Student: The target is a GyrI-like domain-containing protein from Edaphocola.

Target sequence: MEPQVVMLEPIRIGGYSTQTSYLVNTLAQLWGRFMPQRKQIQLPADDNLYSVAVYPEDFFEGMQPGKLFERRAAVCMNEATVLLPDMEEWIIPGGLYAVFRHVGAHTDMRTIDYIFREWLPQNGFYALDARPHFEILGAKYKQGDPASEEDIYIPVRKK

Starting nanobody, numbered sequentially along the chain: QVQLAESGGGLVQAGGSLRLSCAASGRDTNFDREGWFRQAPGKERDFVAGIEVESGTTYYADSVKGRFTITRDNYKNTLYLQMDSLKPEDTAVYYCKGSKLNRITGRVNTVWGQGTLVTVSS

The two are predicted to dock like this:
């Protein structure tokens, strides 16, 4: 599997966030809160859902399952978009991203394992950058379905 | 810690004009984006006009294009909405909004004003 490396403009997004860890995973609670409420968001900029992971700077310098990081469930925004009063707004920074196509349920870790165990160490040109990681959940996303398709965006910088 | 205060609302006859002002006060008043929204009784809040502070790029809802003009006085740190050719359907509470990106956290901090009522009589 070879990614496409692309230069992205910043993406304005809005929704809900949670602090989570691999030991105490709150992601299902986040999406369970967000999905019913997202229908009330006025004029999102597209029909996609955005799943974002924001890691503290030293998160990857040791494997501790209780280490906290932030997850976000969001839609894309433009100037006309009106979020619910309790929703937050963020910018996914622009720059270089390696884009990987994932085919499988969200519990299928093979693509993520490949990215971090094989591609990042061996590609020779790109290093992980400290920007958020994200997935775009489009029309072919099917929660829990092995035929589900999504794009995984990994922030990179040239070595 | 930052507050936005709208002024300039009032009662006006159809075809008339009003100029709304939004003054920012307090700490950290350097917004990246500012805008005007409105809410008519019984309706959802709607976008009216927006401005990107650094570039000066402006955006307008289709219903107000050609009639409303958003401007900003950078010296006074004040946002304006010039509303010309007013119609009864422009009757609403008008809110200003400012937003600022925290480049360390990626969060966008949003501040709303309290609103100013504009009533357009036929």

Tutor: The structures and effects we discuss come from a computational model, so they are plausible predictions that no measurement has verified.

Student: The first round is G106R, in the binder's CDR3. The glycine forms a backbone-to-backbone hydrogen bond with target I91. What happens?

Tutor: Predicted affinity falls sharply, and the model cannot place the binder reliably. A long, positive side chain may be hard to accommodate where the backbones meet. We keep the starting design as the parent sequence.

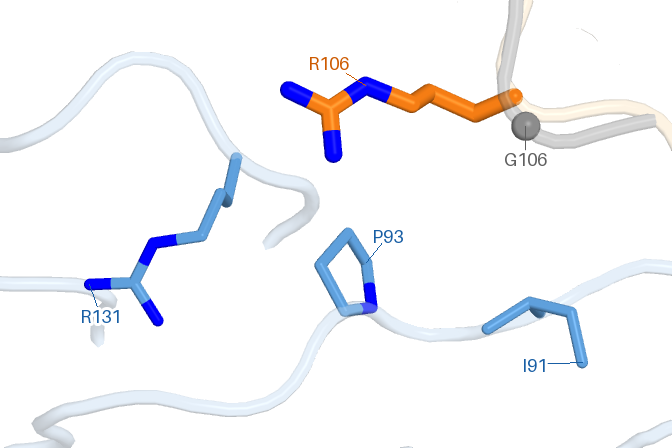
G106R near target I91, P93 and R131, with the old side chain in gray, the new one in orange and target residues in blue. These views use one predicted model apiece and draw its polar contacts as dashes; the text follows the consensus of the predictions, so the two can differ.

Student: What about G106N+T110R? Besides that glycine, it replaces CDR3's T110, which only grazes target E89.

Tutor: The pair is predicted to improve binding and becomes the parent sequence. N106 keeps the backbone bond to I91 and rests against target P93, while R110 hydrogen-bonds to the target backbone at L84 and M87. Binder R107 also ends up near the like-charged target R72. Arginine's reach and hydrogen-bond donors suit exposed backbone carbonyls, but the edits arrive together, so neither can take the credit alone.

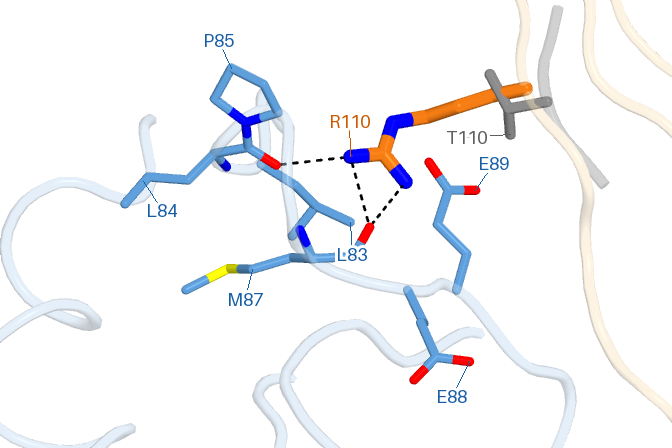
T110R beside target L83, L84, P85, M87, E88 and E89.

Student: Next is V108Y. This CDR3 valine bonds backbone to backbone with target E89 and nestles against E89, W90 and I91.

Tutor: That is expected to hurt badly, and no dependable binding arrangement emerges. Valine is compact and favors an extended backbone, which suits pairing with a target strand. Tyrosine is probably too bulky for the space.

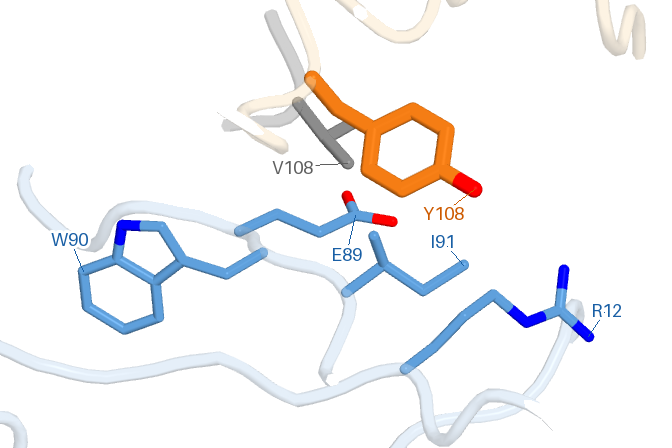
V108Y with target R12, E89, W90 and I91.

Student: And V108R, at the same valine alongside target E89, W90 and I91?

Tutor: Predicted affinity is far lower, with the binder's position again uncertain. Pairing arginine with E89 might look attractive, but it gives up valine's snug nonpolar fit and may bring positive charge near target R12.

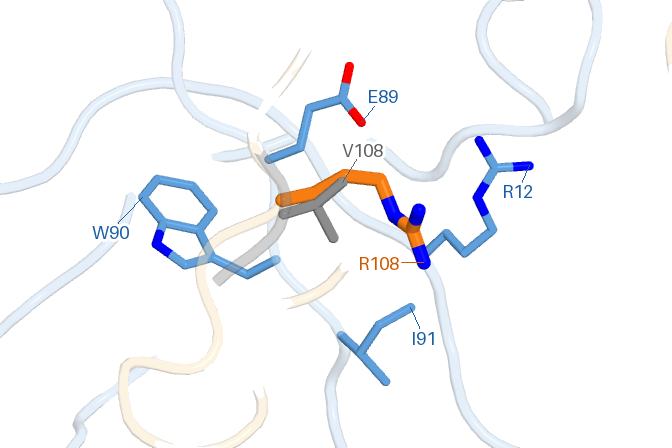
V108R laid onto the earlier design's pose, with target R12, E89, W90 and I91.

Student: How does N106E fare? The asparagine has the backbone bond to target I91 and lies against P93.

Tutor: Predicted affinity falls, so N106 stays. Glutamate keeps both interactions, and the contacts therefore don't explain the loss. Perhaps a charge is unwelcome beside these nonpolar target residues.

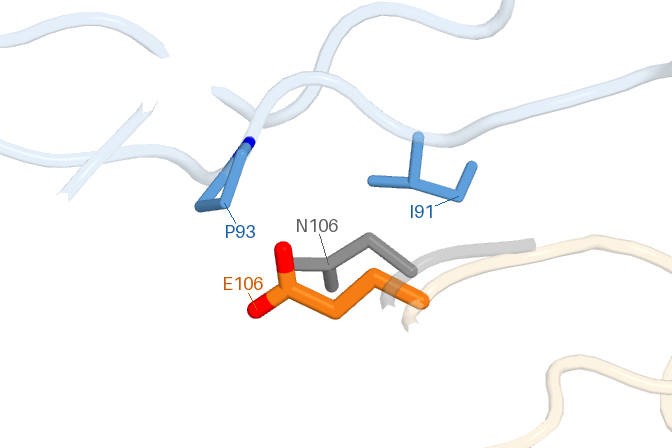
N106E beside target I91 and P93.

Student: T105V changes a CDR3 threonine that makes only glancing contact with target R72.

Tutor: It is predicted to impair binding severely. Valine brushes R72 just as lightly, so the interface offers no explanation. The side chains are similar in shape, which suggests that threonine's hydroxyl may help the loop hold its conformation.

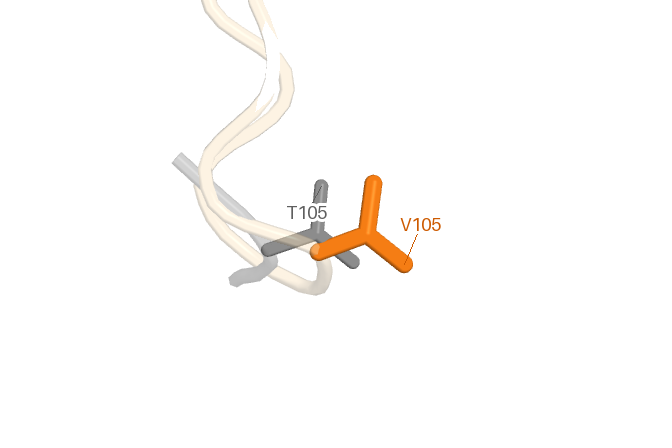
T105V, with no target residue close enough to be drawn.

Student: What does N106W do in place of the asparagine that bonds to target I91 and touches P93?

Tutor: Predicted affinity is essentially unchanged, and the parent sequence keeps N106. Tryptophan preserves the backbone bond and lies against both I91 and P93. There is evidently room for a large ring, so size alone is unlikely to explain the earlier arginine result. Extra contact, though, brings no clear gain.

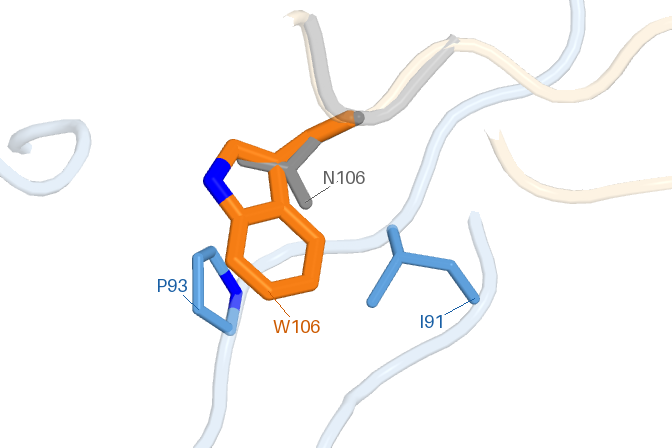
N106W next to target I91 and P93.

Student: Then L101F, where the binder's CDR3 leucine leans against target I91?

Tutor: This edit is expected to hurt. Phenylalanine still meets I91, but binder N106 loses its contact with target P93. The rigid ring may nudge the neighboring part of the loop out of place.

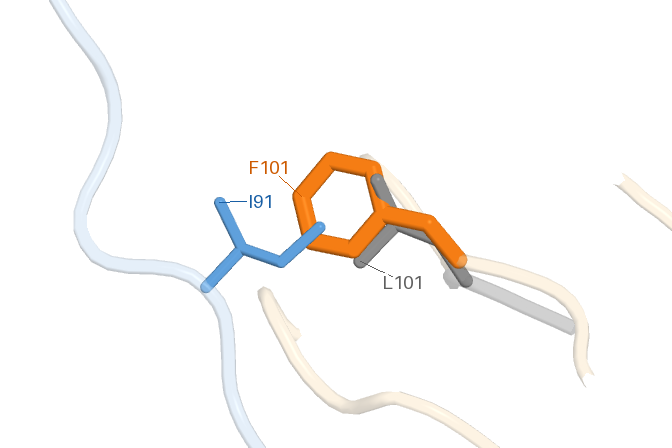
L101F beside target I91.

Student: V108D puts an aspartate in place of the valine that sits along target E89, W90 and I91.

Tutor: Predicted affinity falls steeply, and the model finds no convincing way to dock the binder. Aspartate is small, but it would put negative charge beside E89 and remove a nonpolar surface. Avoiding bulk is apparently not enough here.

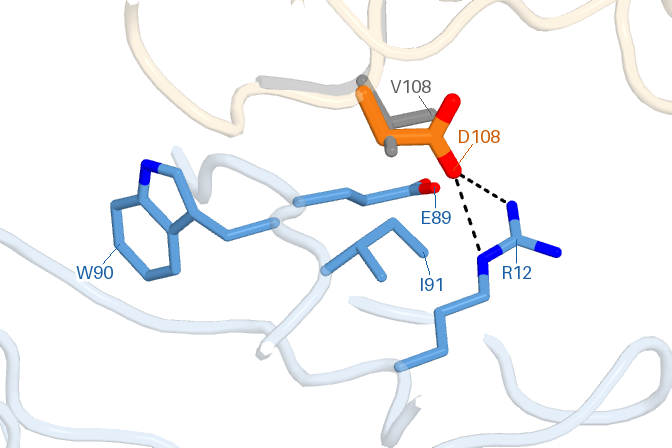
V108D with target R12, E89, W90 and I91.

Student: What about T105W, at the threonine that just brushes target R72?

Tutor: Predicted affinity is much lower, and the binding arrangement becomes uncertain. Both a similarly sized replacement and a large one fare badly, and both lack the hydroxyl. That fits a role for T105 in shaping the loop, though it doesn't prove one.

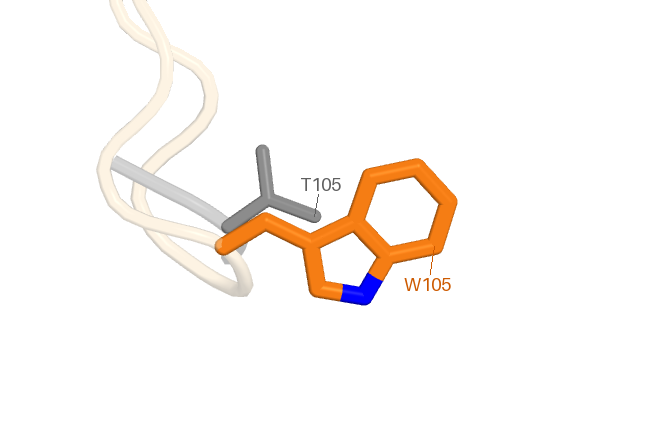
T105W, with no target residue near enough to appear.

Student: R33H is in CDR1. The arginine forms a salt bridge with target E79, but it also lies against target R12, another positive residue. Which way does it go?

Tutor: The edit is predicted to impair binding. Histidine touches E79 and hydrogen-bonds to it, but the salt bridge is gone, and binder K97 now sits near R12. The charge pairing with E79 seems worth more than relieving R33's repulsion, so the arginine stays.

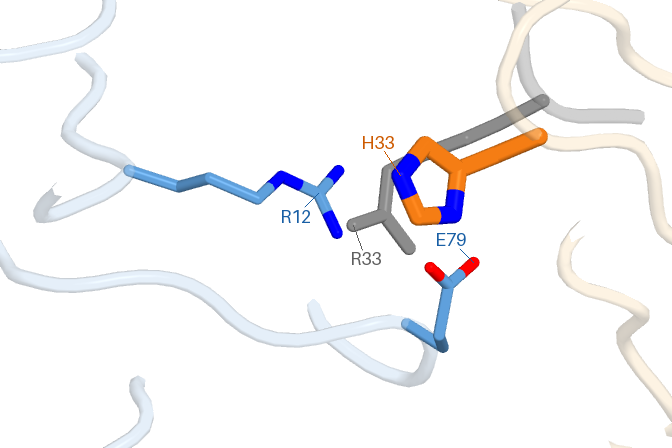
R33H with target R12 and E79.

Student: And V108N, replacing the valine that bonds to target E89 and fits against W90 and I91?

Tutor: It is expected to hurt greatly, and no reliable complex is predicted. Asparagine is neutral and near valine's size, so bulk and charge cannot be the whole story. The site probably needs valine's nonpolar, branched shape.

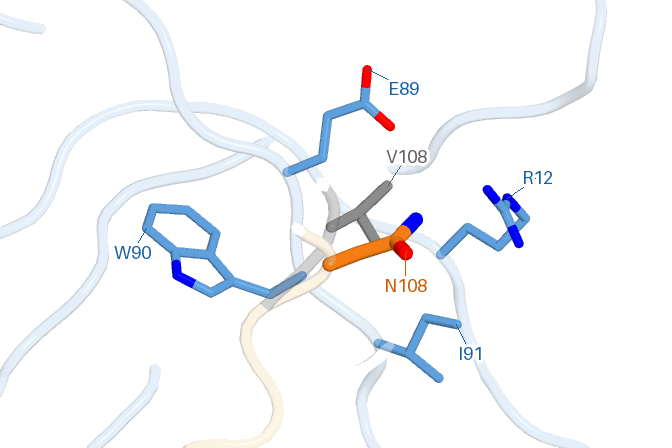
V108N with target R12, E89, W90 and I91.

Student: The next round is L101R+N106D. The leucine touches target I91, while the asparagine bonds to its backbone and touches P93.

Tutor: Predicted affinity falls a long way, and the model cannot settle on a placement. Both edits bring charge to a nonpolar patch, which may be the trouble, but we cannot divide the blame between them.

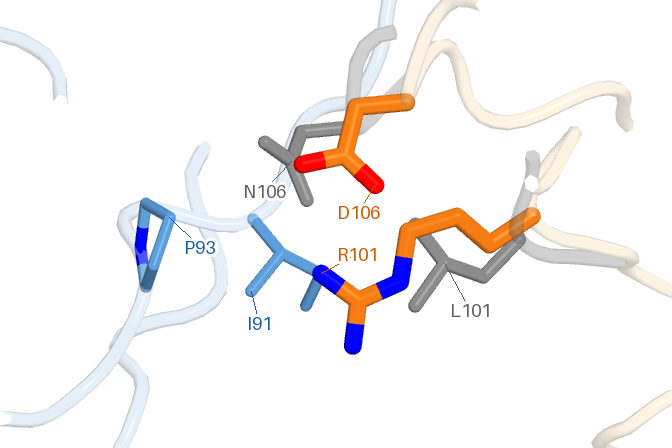
L101R+N106D laid onto the earlier design's pose, with target I91 and P93.

Student: How about N106L alone, for that asparagine beside target I91 and P93?

Tutor: Predicted affinity is lower. Leucine retains the backbone bond and the P93 contact, leaving no visible cause. With tryptophan tolerated and leucine disfavored, this position follows no simple rule about hydrophobicity.

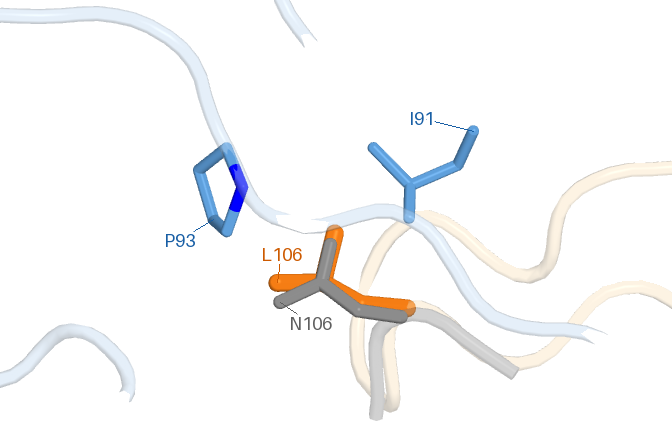
N106L beside target I91 and P93.

Student: E52K is in CDR2, where the binder's glutamate sits close to the likewise negative target E79.

Tutor: Predicted affinity rises, and E52K joins the parent sequence. The lysine makes no persistent contact with the target, so there is no new salt bridge to credit. The likely benefit is removal of repulsion, perhaps helped by a more positive surface facing E79.

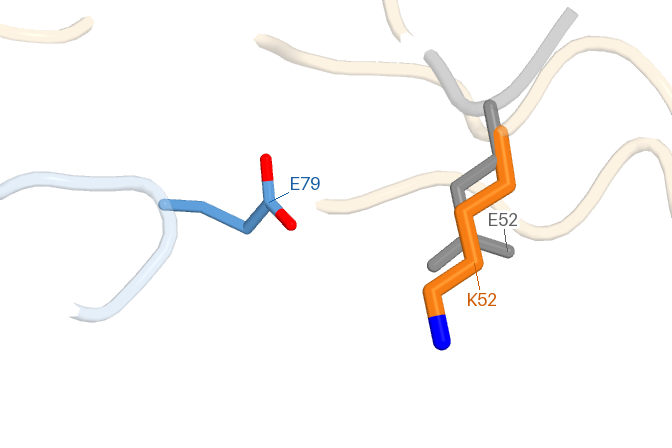
E52K near target E79.

Student: What happens with V108F? The valine still has its backbone bond to target E89 and its contacts with E89, W90 and I91.

Tutor: Phenylalanine is predicted to impair binding heavily. It keeps the backbone bond and touches target R12, E89 and W90, but no longer I91. Binder N106 picks up contact with I91, while binder R110 loses its bond to target L84. The ring seems to shift the loop, suggesting that a nonpolar side chain must also be the right size.

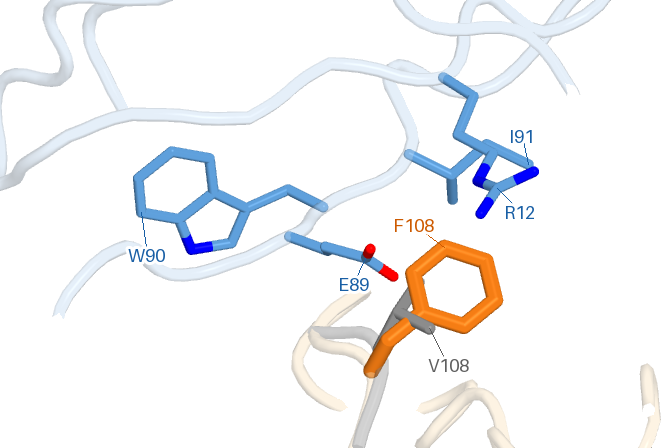
V108F with target R12, E89, W90 and I91.

Student: R107Y replaces a CDR3 arginine that forms salt bridges with target E70 and E88 and lies against W90, though it is also near the positive R72.

Tutor: Predicted affinity is far lower. Tyrosine holds no lasting contact with the target. Arginine can pair with the glutamates while laying its long side chain against the tryptophan, and losing that combination probably removes an anchor.

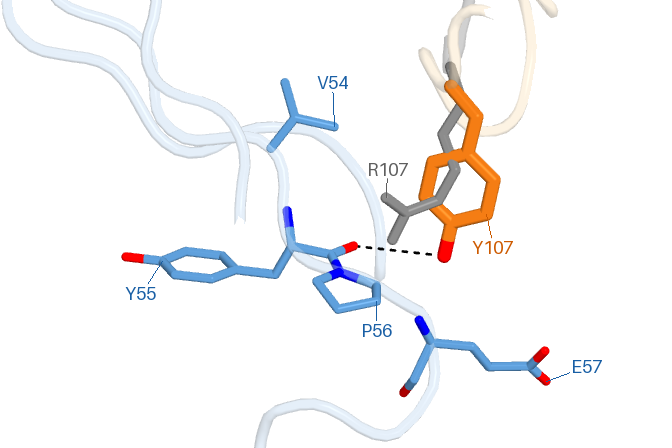
R107Y with the old binder laid onto the new pose, showing target V54, Y55, P56 and E57.

Student: And L101Q, at the leucine resting against target I91?

Tutor: That is expected to help, and we carry it forward. Glutamine keeps the contact with I91, and binder N106 now lies against I91 too. A flexible, uncharged side chain may let the loop settle more closely than leucine or phenylalanine allows.

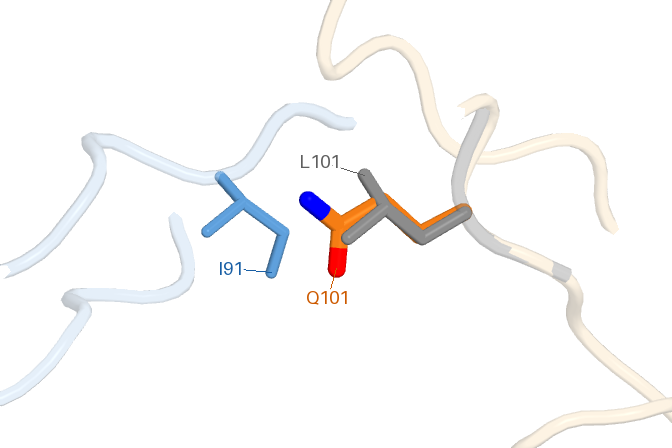
L101Q beside target I91.

Student: Which design comes out best overall?

Tutor: The one carrying E52K+L101Q+G106N+T110R. Its predicted affinity is far higher than the starting nanobody's, and the model is confident about its interface.

Final sequence: QVQLAESGGGLVQAGGSLRLSCAASGRDTNFDREGWFRQAPGKERDFVAGIKVESGTTYYADSVKGRFTITRDNYKNTLYLQMDSLKPEDTAVYYCKGSKQNRITNRVNRVWGQGTLVTVSS

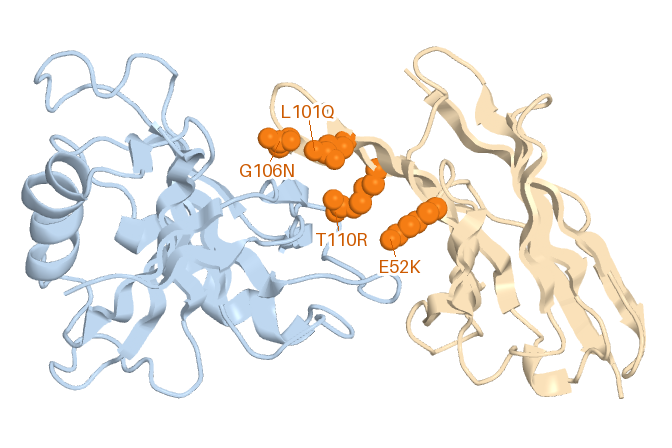
The whole final complex, with the target in pale blue, the binder in pale orange and the side chains that differ from the start as orange spheres.

Student: So what does this target want from a binder?

Tutor: The predictions favor a CDR3 that pairs with the target strand from E89 to I91, through the backbones of binder residues 108 and 106. Position 108 wants compact, nonpolar valine, as every aromatic, charged or polar replacement tried is strongly disfavored. Position 107 favors arginine, reaching target E70, E88 and W90. T105 is best kept despite its minimal contact.

Around target I91 and P93, they favor glutamine at binder position 101 and asparagine at 106, where tryptophan does about as well. Phenylalanine at 101, leucine at 106 and charges in this patch are best avoided. Binder R110, introduced along with N106, touches target L83 and bonds to the backbone of L84 and M87.

Near target E79, they favor keeping binder R33's salt bridge and having lysine rather than glutamate at 52. The binder's framework supplies the rest, with F37 against target V82, F47 against E79 and A80, and E44 and R45 at Q42, while CDR2's Y59 also meets E79. Those positions are untested, so the safest course is to preserve them.